User: The target is an ASCH domain-containing protein from Nostocales.

Target sequence: MKAISLWQPWASLIPLGMKQVETRHWSTRYKGDLLICSARRDNSSQETYFYEVVKPINPKLTYNDFPFGMAVAVVNLKNCLLMTNELISKQTSLEISLGLWEVGRYAWMFDNIRPIKPFEVIGRQGLFEVNFNG

Starting nanobody, numbered sequentially: QVQLQESGGGLVQAGGSLRLSCAVSGSIFGVVKEDWYRQAPGKQRELVASLILGIIQNYADSVKGRFTITRDNAKNTVYLQMNSLKPEDTAVYYCHALVAFDEYFTRLDAYWGQGTQVTVSS

Predicted starting complex, target first:
Amino acid sequence: MKAISLWQPWASLIPLGMKQVETRHWSTRYKGDLLICSARRDNSSQETYFYEVVKPINPKLTYNDFPFGMAVAVVNLKNCLLMTNELISKQTSLEISLGLWEVGRYAWMFDNIRPIKPFEVIGRQGLFEVNFNG
Amino acid sequence: QVQLQESGGGLVQAGGSLRLSCAVSGSIFGVVKEDWYRQAPGKQRELVASLILGIIQNYADSVKGRFTITRDNAKNTVYLQMNSLKPEDTAVYYCHALVAFDEYFTRLDAYWGQGTQVTVSS
Repeated sequence: MKAISLWQPWASLIPLGMKQVETRHWSTRYKGDLLICSARRDNSSQETYFYEVVKPINPKLTYNDFPFGMAVAVVNLKNCLLMTNELISKQTSLEISLGLWEVGRYAWMFDNIRPIKPFEVIGRQGLFEVNFNG
Repeated sequence: QVQLQESGGGLVQAGGSLRLSCAVSGSIFGVVKEDWYRQAPGKQRELVASLILGIIQNYADSVKGRFTITRDNAKNTVYLQMNSLKPEDTAVYYCHALVAFDEYFTRLDAYWGQGTQVTVSS
């Protein structure tokens, strides 16, 4: 299954239902099942973001509950769209705040978001392959 | 170089209204969270209202239904609309912001304004 990595807490915002679009400076023609993986990186700004932004919305979560270096969800990659002023204007304020939305970048549009039992993944930059059948 | 500048404080009669403003200046990626705090003489600073990601509003129980926090994205300015003011609302009001400097939030820093006095007379 094809996969991408995100830093926590943003990786887990996808199965939590807060984030449905990933923003990148690169695109793909691939469509279909995509494994969302959390990177191993864990720094003080990620923890600050969790407690200031994520915790107030999800009061029962703690930062230590987040899996690092793991697959956390399967999504359907519906489209990878070039960002235009029109596309950006259609996004919710929440989605805009969770990514970098600039004309000329790409919006990776997800649907059918399915949380999974976390399993360890050695993440790579870009779009990579993981041995996983769903 | 990030600065927060409050304005809109002053003297108002009980039952009156004020609107506080906090303008954020400097080279930033964005503001993750804006807060209003207040401190009355001899008391601890308390959270009055917060705006998370420009969307999610939280209020102290003492101000619910009377105060409203909003943001003007074009001006990088957050507002606190204060209605039905009471003498117990008398305090110095402080703007506080959690600021990001890049899209990956590799750096998040908090900044305080200098404060603006609100005085509510009976």

Reply: All structures and outcomes here are model predictions, not experimental results.

User: The first design changes binder leucine 53 to threonine and alanine 110 to lysine. Leu53 rests against target Val53 and Ser97; Ala110 has no steady contact. True or false: predicted binding changes very little.

Reply: False; it improves, and both substitutions carry forward. Thr53 keeps only Ser97, while Lys110 forms a salt bridge with target Glu52. That charge pairing may explain the gain, though neither substitution is tested alone.

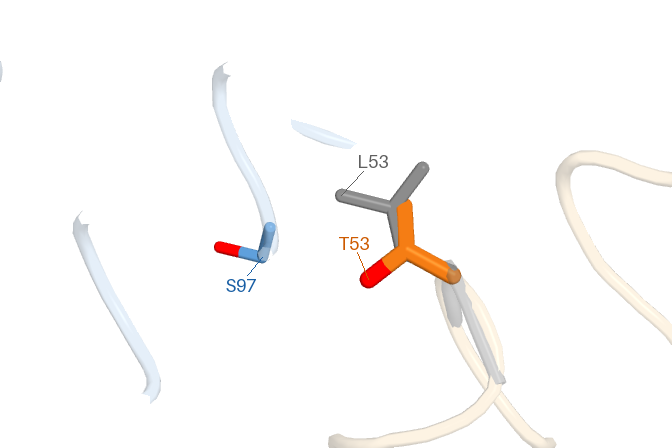
Leucine 53 to threonine beside target Ser97, with the old side chain gray, the new one orange and target residues blue. Only one of the repeated predictions is pictured each time, with dashes for its possible hydrogen bonds; the text counts only contacts that most of the models share.

User: Is isoleucine 52 to methionine with glutamate 103 to methionine an upgrade? Ile52 touches target Val53, and Glu103 pairs with target Arg105.

Reply: No, a large predicted downgrade, with no reliable pose. Methionine cannot replace the salt bridge, which may be the problem.

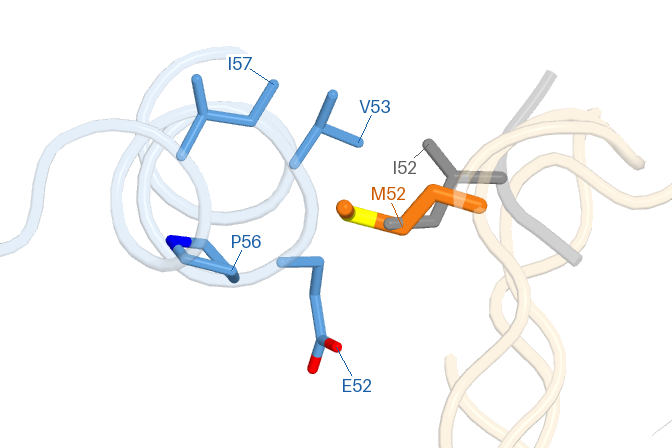
Isoleucine 52 to methionine, with target Glu52, Val53, Pro56 and Ile57.

User: In CDR1, Gly30 has no steady contact and Lys33 pairs with target Glu52. Are glycine 30 to arginine and lysine 33 to arginine expected to increase affinity?

Reply: Yes, an increase is expected, and both stay. Arg30 reaches target Leu100 and forms a salt bridge with Glu102. Arg33 keeps its bridge and adds a hydrogen bond to Glu52's backbone. Long, positive side chains seem to suit these acidic spots.

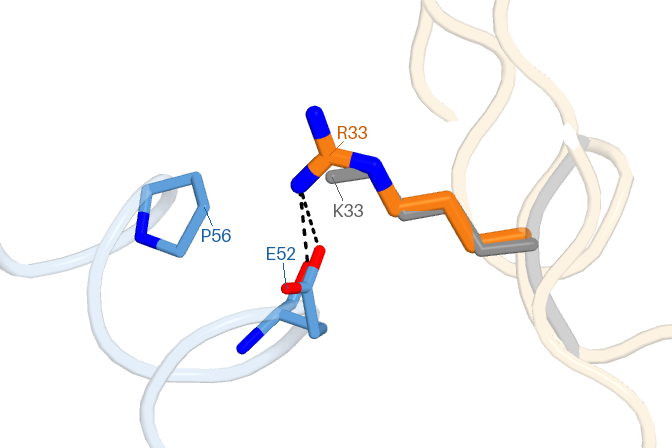
Lysine 33 to arginine, with target Glu52 and Pro56.

User: Thr53 touches target Ser97, and Leu108 lies against target Ser45 and Tyr49. Is a design with threonine 53 to asparagine and leucine 108 to tyrosine predicted to bind more strongly?

Reply: No, it appears to bind far more weakly, and the model cannot place it confidently. Tyrosine may be too bulky there, but the asparagine could also be responsible.

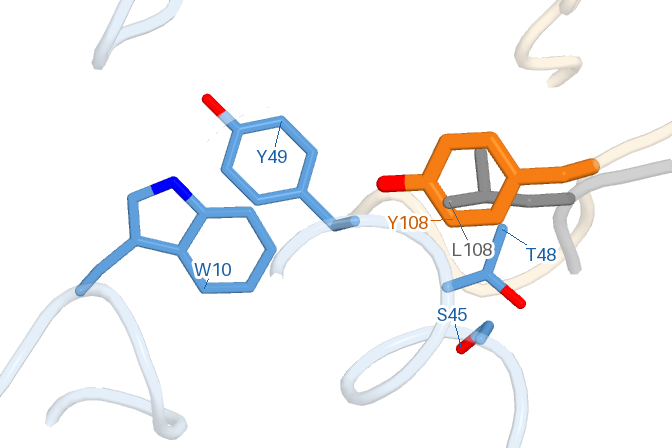
Leucine 108 to tyrosine, with target Trp10, Ser45, Thr48 and Tyr49.

User: Would ordering isoleucine 56 to phenylalanine with tyrosine 104 to glutamate give me a better binder? Ile56 touches target Ile57, and Tyr104 touches target Trp7.

Reply: Yes, a better binder by prediction, and it becomes the best design so far. Phe56 spans target Ile57, Ser93, Leu94 and Ser97, while Glu104 still meets Trp7. The ring's wider coverage of a partly hydrophobic patch plausibly helps.

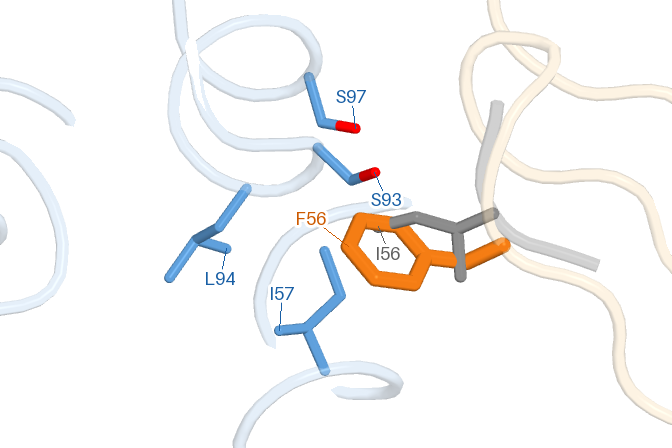
Isoleucine 56 to phenylalanine, with target Ile57, Ser93, Leu94 and Ser97.

User: Ile55 sits against target Ser93 and Ile96, and Phe105 against target Trp10 and Tyr49. Would you expect isoleucine 55 to glycine with phenylalanine 105 to arginine to destabilise the complex?

Reply: Yes, it is likely destabilised, so neither is kept. Binder Arg105 retains both aromatic neighbours and hydrogen-bonds to target Tyr49 and the backbone of target Leu98. Gly55 only grazes Ser97, and the lost packing may outweigh the new bonds here.

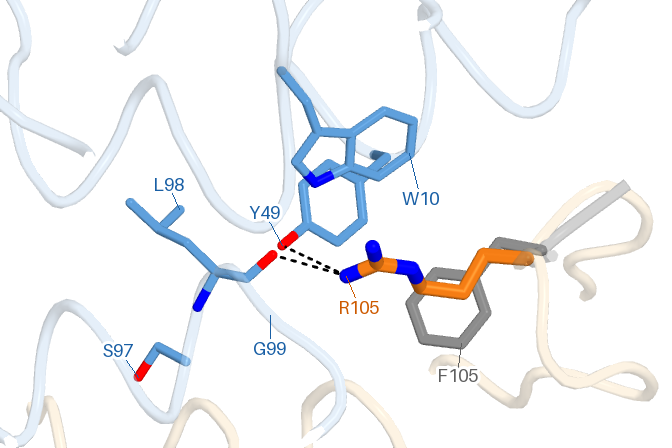
Phenylalanine 105 to arginine, with target Trp10, Tyr49, Ser97, Leu98 and Gly99.

User: Take valine 31 to isoleucine and isoleucine 55 to valine. Val31 has no steady contact; Ile55 touches target Ser93 and Ile96. True or false: against the best design so far, predicted binding changes very little.

Reply: False; it deteriorates. Ile31 finds no partner either, and the shorter Val55 loses target Ile96, a possible cause.

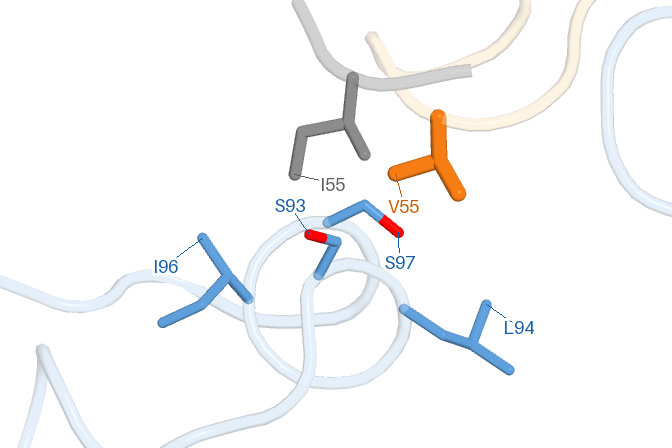
Isoleucine 55 to valine, with target Ser93, Leu94, Ile96 and Ser97.

User: Is isoleucine 55 to glycine, phenylalanine 105 to methionine and arginine 107 to asparagine an upgrade? On the target, Ile55 meets Ser93 and Ile96, Phe105 meets Trp10 and Tyr49, and Arg107 brushes Ser45.

Reply: No, a predicted downgrade. Met105 and Asn107 keep their predecessors' contacts, but Gly55 only skims the surface and Thr53 loses target Ser97. Looser CDR2 packing may contribute.

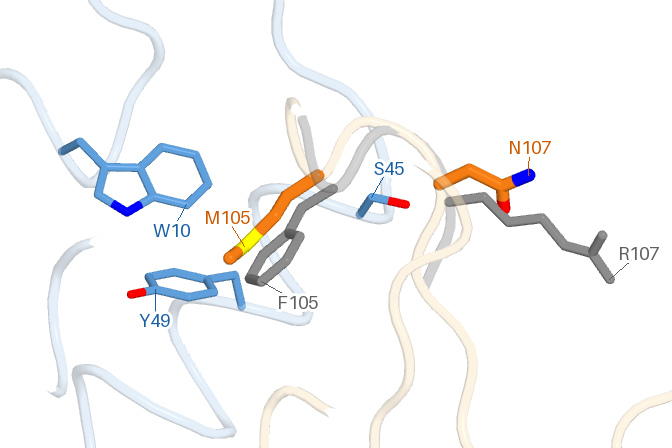
Phenylalanine 105 to methionine and arginine 107 to asparagine, with target Trp10, Ser45 and Tyr49.

User: In CDR3, Leu98 rests on target Thr48 and Glu52, and Glu103 pairs with target Arg105. Are leucine 98 to lysine and glutamate 103 to isoleucine expected to increase affinity?

Reply: No; a large decrease is expected, and no trustworthy pose emerges. Lysine might seem to suit Glu52, but losing leucine's fit or Glu103's salt bridge could cost more.

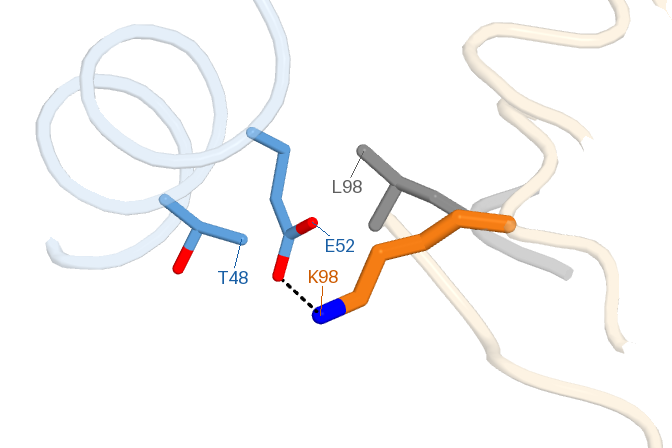
Leucine 98 to lysine, with target Thr48 and Glu52.

User: Is a design with phenylalanine 56 to tryptophan and leucine 98 to histidine predicted to bind more strongly? Phe56 covers the patch around target Ile57, and Leu98 touches target Thr48 and Glu52.

Reply: No, it appears far weaker, again without a dependable pose. Either new ring may fit poorly.

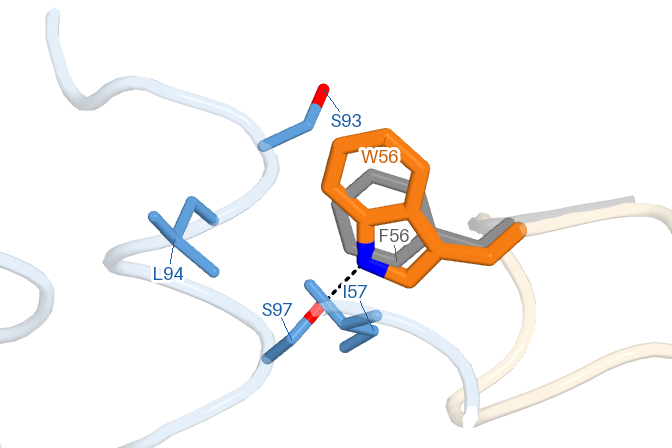
Phenylalanine 56 to tryptophan, with target Ile57, Ser93, Leu94 and Ser97.

User: Arg33 pairs with target Glu52; Thr106 touches target Trp7 and bonds to Ser45 through the backbone. Would ordering arginine 33 to aspartate with threonine 106 to isoleucine give me a better binder?

Reply: No, a much worse one is predicted. Ile106 preserves both contacts, while Asp33 puts a negative charge beside Glu52. Turning attraction into repulsion is the likely cause.

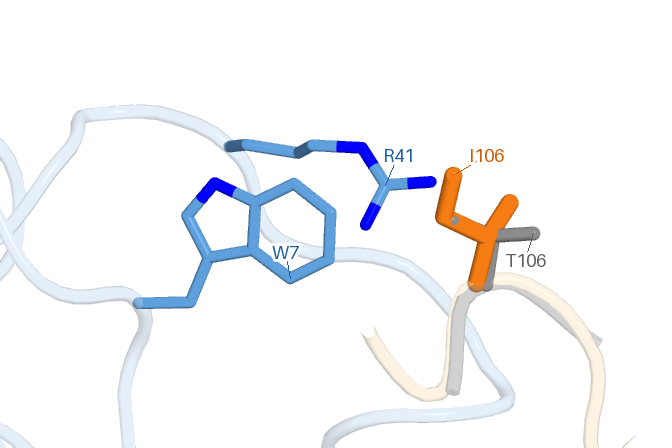
Threonine 106 to isoleucine, with target Trp7 and Arg41.

User: Would you expect isoleucine 55 to leucine, leucine 98 to isoleucine and glutamate 103 to aspartate to destabilise the complex? The old residues meet target Ser93 and Ile96, Thr48 and Glu52, and Arg105, respectively.

Reply: Yes, it is likely greatly destabilised. Leu55 loses Ile96, Ile98 loses Thr48, and Asp103 touches target Leu100 instead of pairing with Arg105. Shape and reach seem to matter even when the chemistry is conserved.

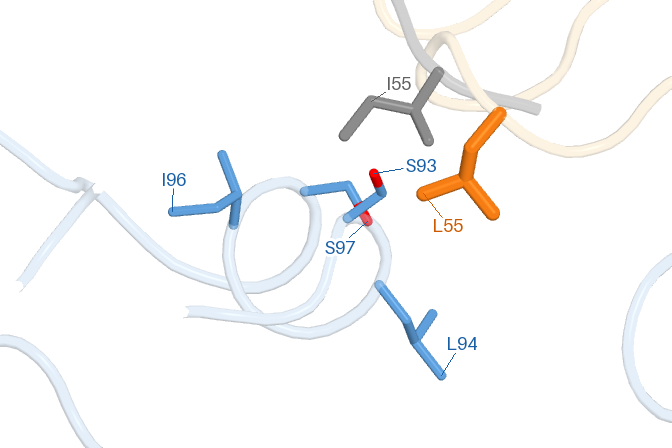
Isoleucine 55 to leucine, with target Ser93, Leu94, Ile96 and Ser97.

User: Take arginine 33 to asparagine, phenylalanine 56 to tryptophan and leucine 98 to threonine. Arg33 and Leu98 both meet target Glu52, Leu98 also meets Thr48, and Phe56 covers the Ile57 patch. True or false: predicted binding changes very little.

Reply: False; it deteriorates sharply. Asn33 and Thr98 hydrogen-bond to target Glu52, and Trp56 to Ser97. Those bonds apparently cannot make up for position 33's lost salt bridge and position 98's lost contact with Thr48.

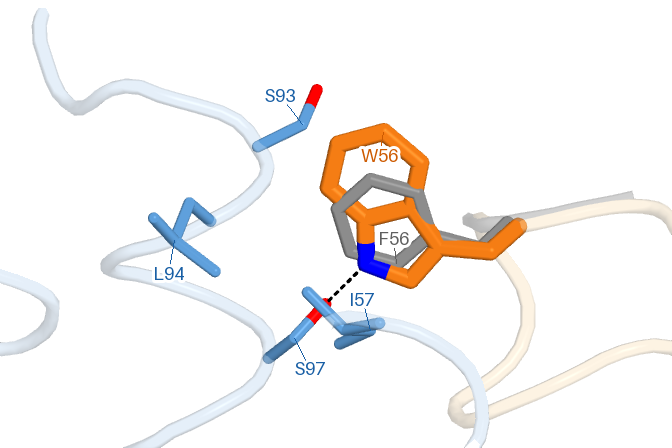
Phenylalanine 56 to tryptophan, with target Ile57, Ser93, Leu94 and Ser97.

User: Is phenylalanine 56 to tyrosine with leucine 98 to tyrosine an upgrade? Phe56 lies on the target's Ile57 patch, and Leu98 on Thr48 and Glu52.

Reply: No, a large predicted downgrade. Both tyrosines keep those contacts and add hydrogen bonds, Tyr56 to target Leu94's backbone and Tyr98 to Glu52. However, Val32 loses target Tyr49 and Lys110 stops packing against Glu52, so the added bulk may disturb its neighbours.

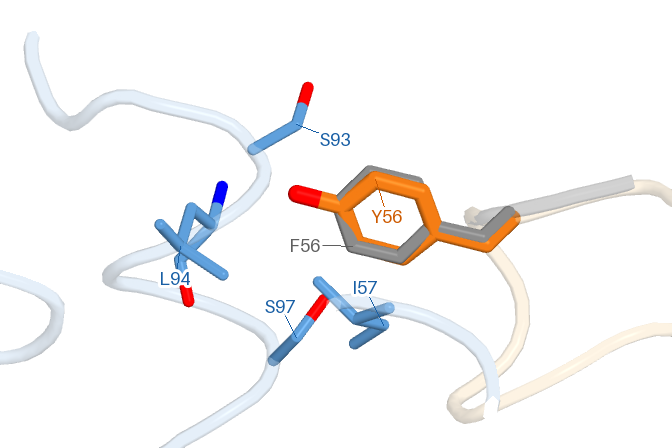
Phenylalanine 56 to tyrosine, with target Ile57, Ser93, Leu94 and Ser97.

User: Are isoleucine 28 to asparagine, isoleucine 55 to glycine and phenylalanine 105 to arginine expected to increase affinity? Ile28 has no steady contact, Ile55 touches target Ser93 and Ile96, and Phe105 touches target Trp10 and Tyr49.

Reply: Yes, an increase is expected, and all three stay. Binder Arg105 lies against target Trp10, Tyr49 and Gly99, hydrogen-bonding to Tyr49 and the backbones of Leu98 and Gly99. Gly55 just grazes Ser97. The same design without Asn28 fared worse, so that substitution tips the balance. Asn28 has no steady contact to explain this; it may alter the shape of CDR1.

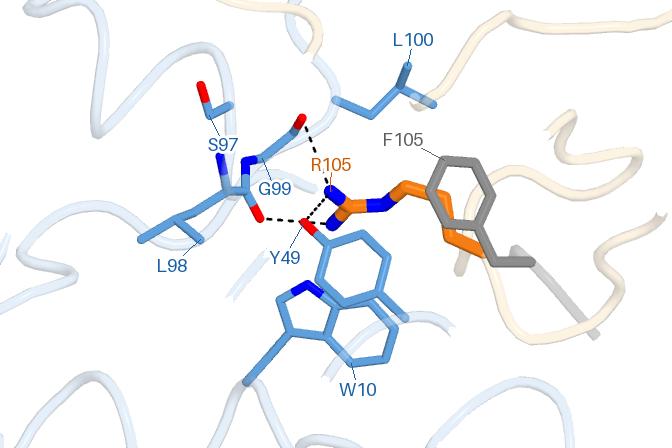
Phenylalanine 105 to arginine, with target Trp10, Tyr49, Ser97, Leu98, Gly99 and Leu100.

User: Which design is best overall?

Reply: That last one, predicted to bind far better than the starting nanobody: QVQLQESGGGLVQAGGSLRLSCAVSGSNFRVVREDWYRQAPGKQRELVASLITGGFQNYADSVKGRFTITRDNAKNTVYLQMNSLKPEDTAVYYCHALVAFDEERTRLDKYWGQGTQVTVSS

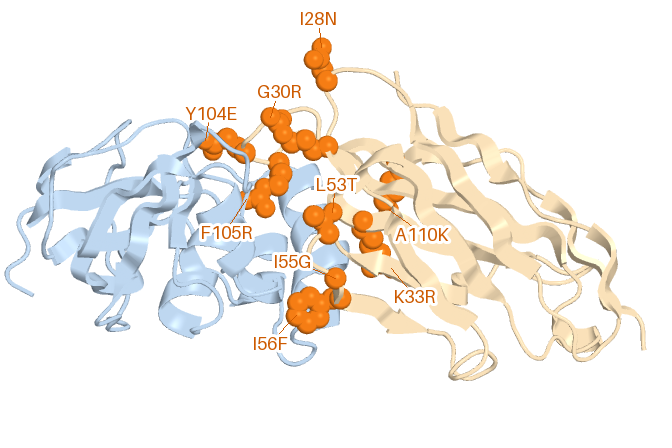
The final complex, with the target pale blue, the binder pale orange and side chains that differ from the start as orange spheres.

User: What does this target want from a binder?

Reply: The predictions favor long, complementary charges: binder Arg33 and Lys110 at target Glu52, Arg30 at target Glu102, and Glu103 at target Arg105. They also favor well-fitted hydrophobic side chains, with Leu98 against target Thr48 and Glu52, Leu108 against Tyr49, and Phe56 on Ile57 and Leu94. Binder positions 104 to 106 cover target Trp7, Trp10 and Tyr49. Arginine at 105 and glycine at 55 are favored only alongside Asn28; otherwise, phenylalanine and isoleucine do better.

They argue against removing or reversing the charge at 33, replacing Leu98 or Glu103, and putting larger rings at 56 or 108. Those substitutions all came with others, so individual blame is uncertain, but extra hydrogen bonds alone are no sign of better predicted binding.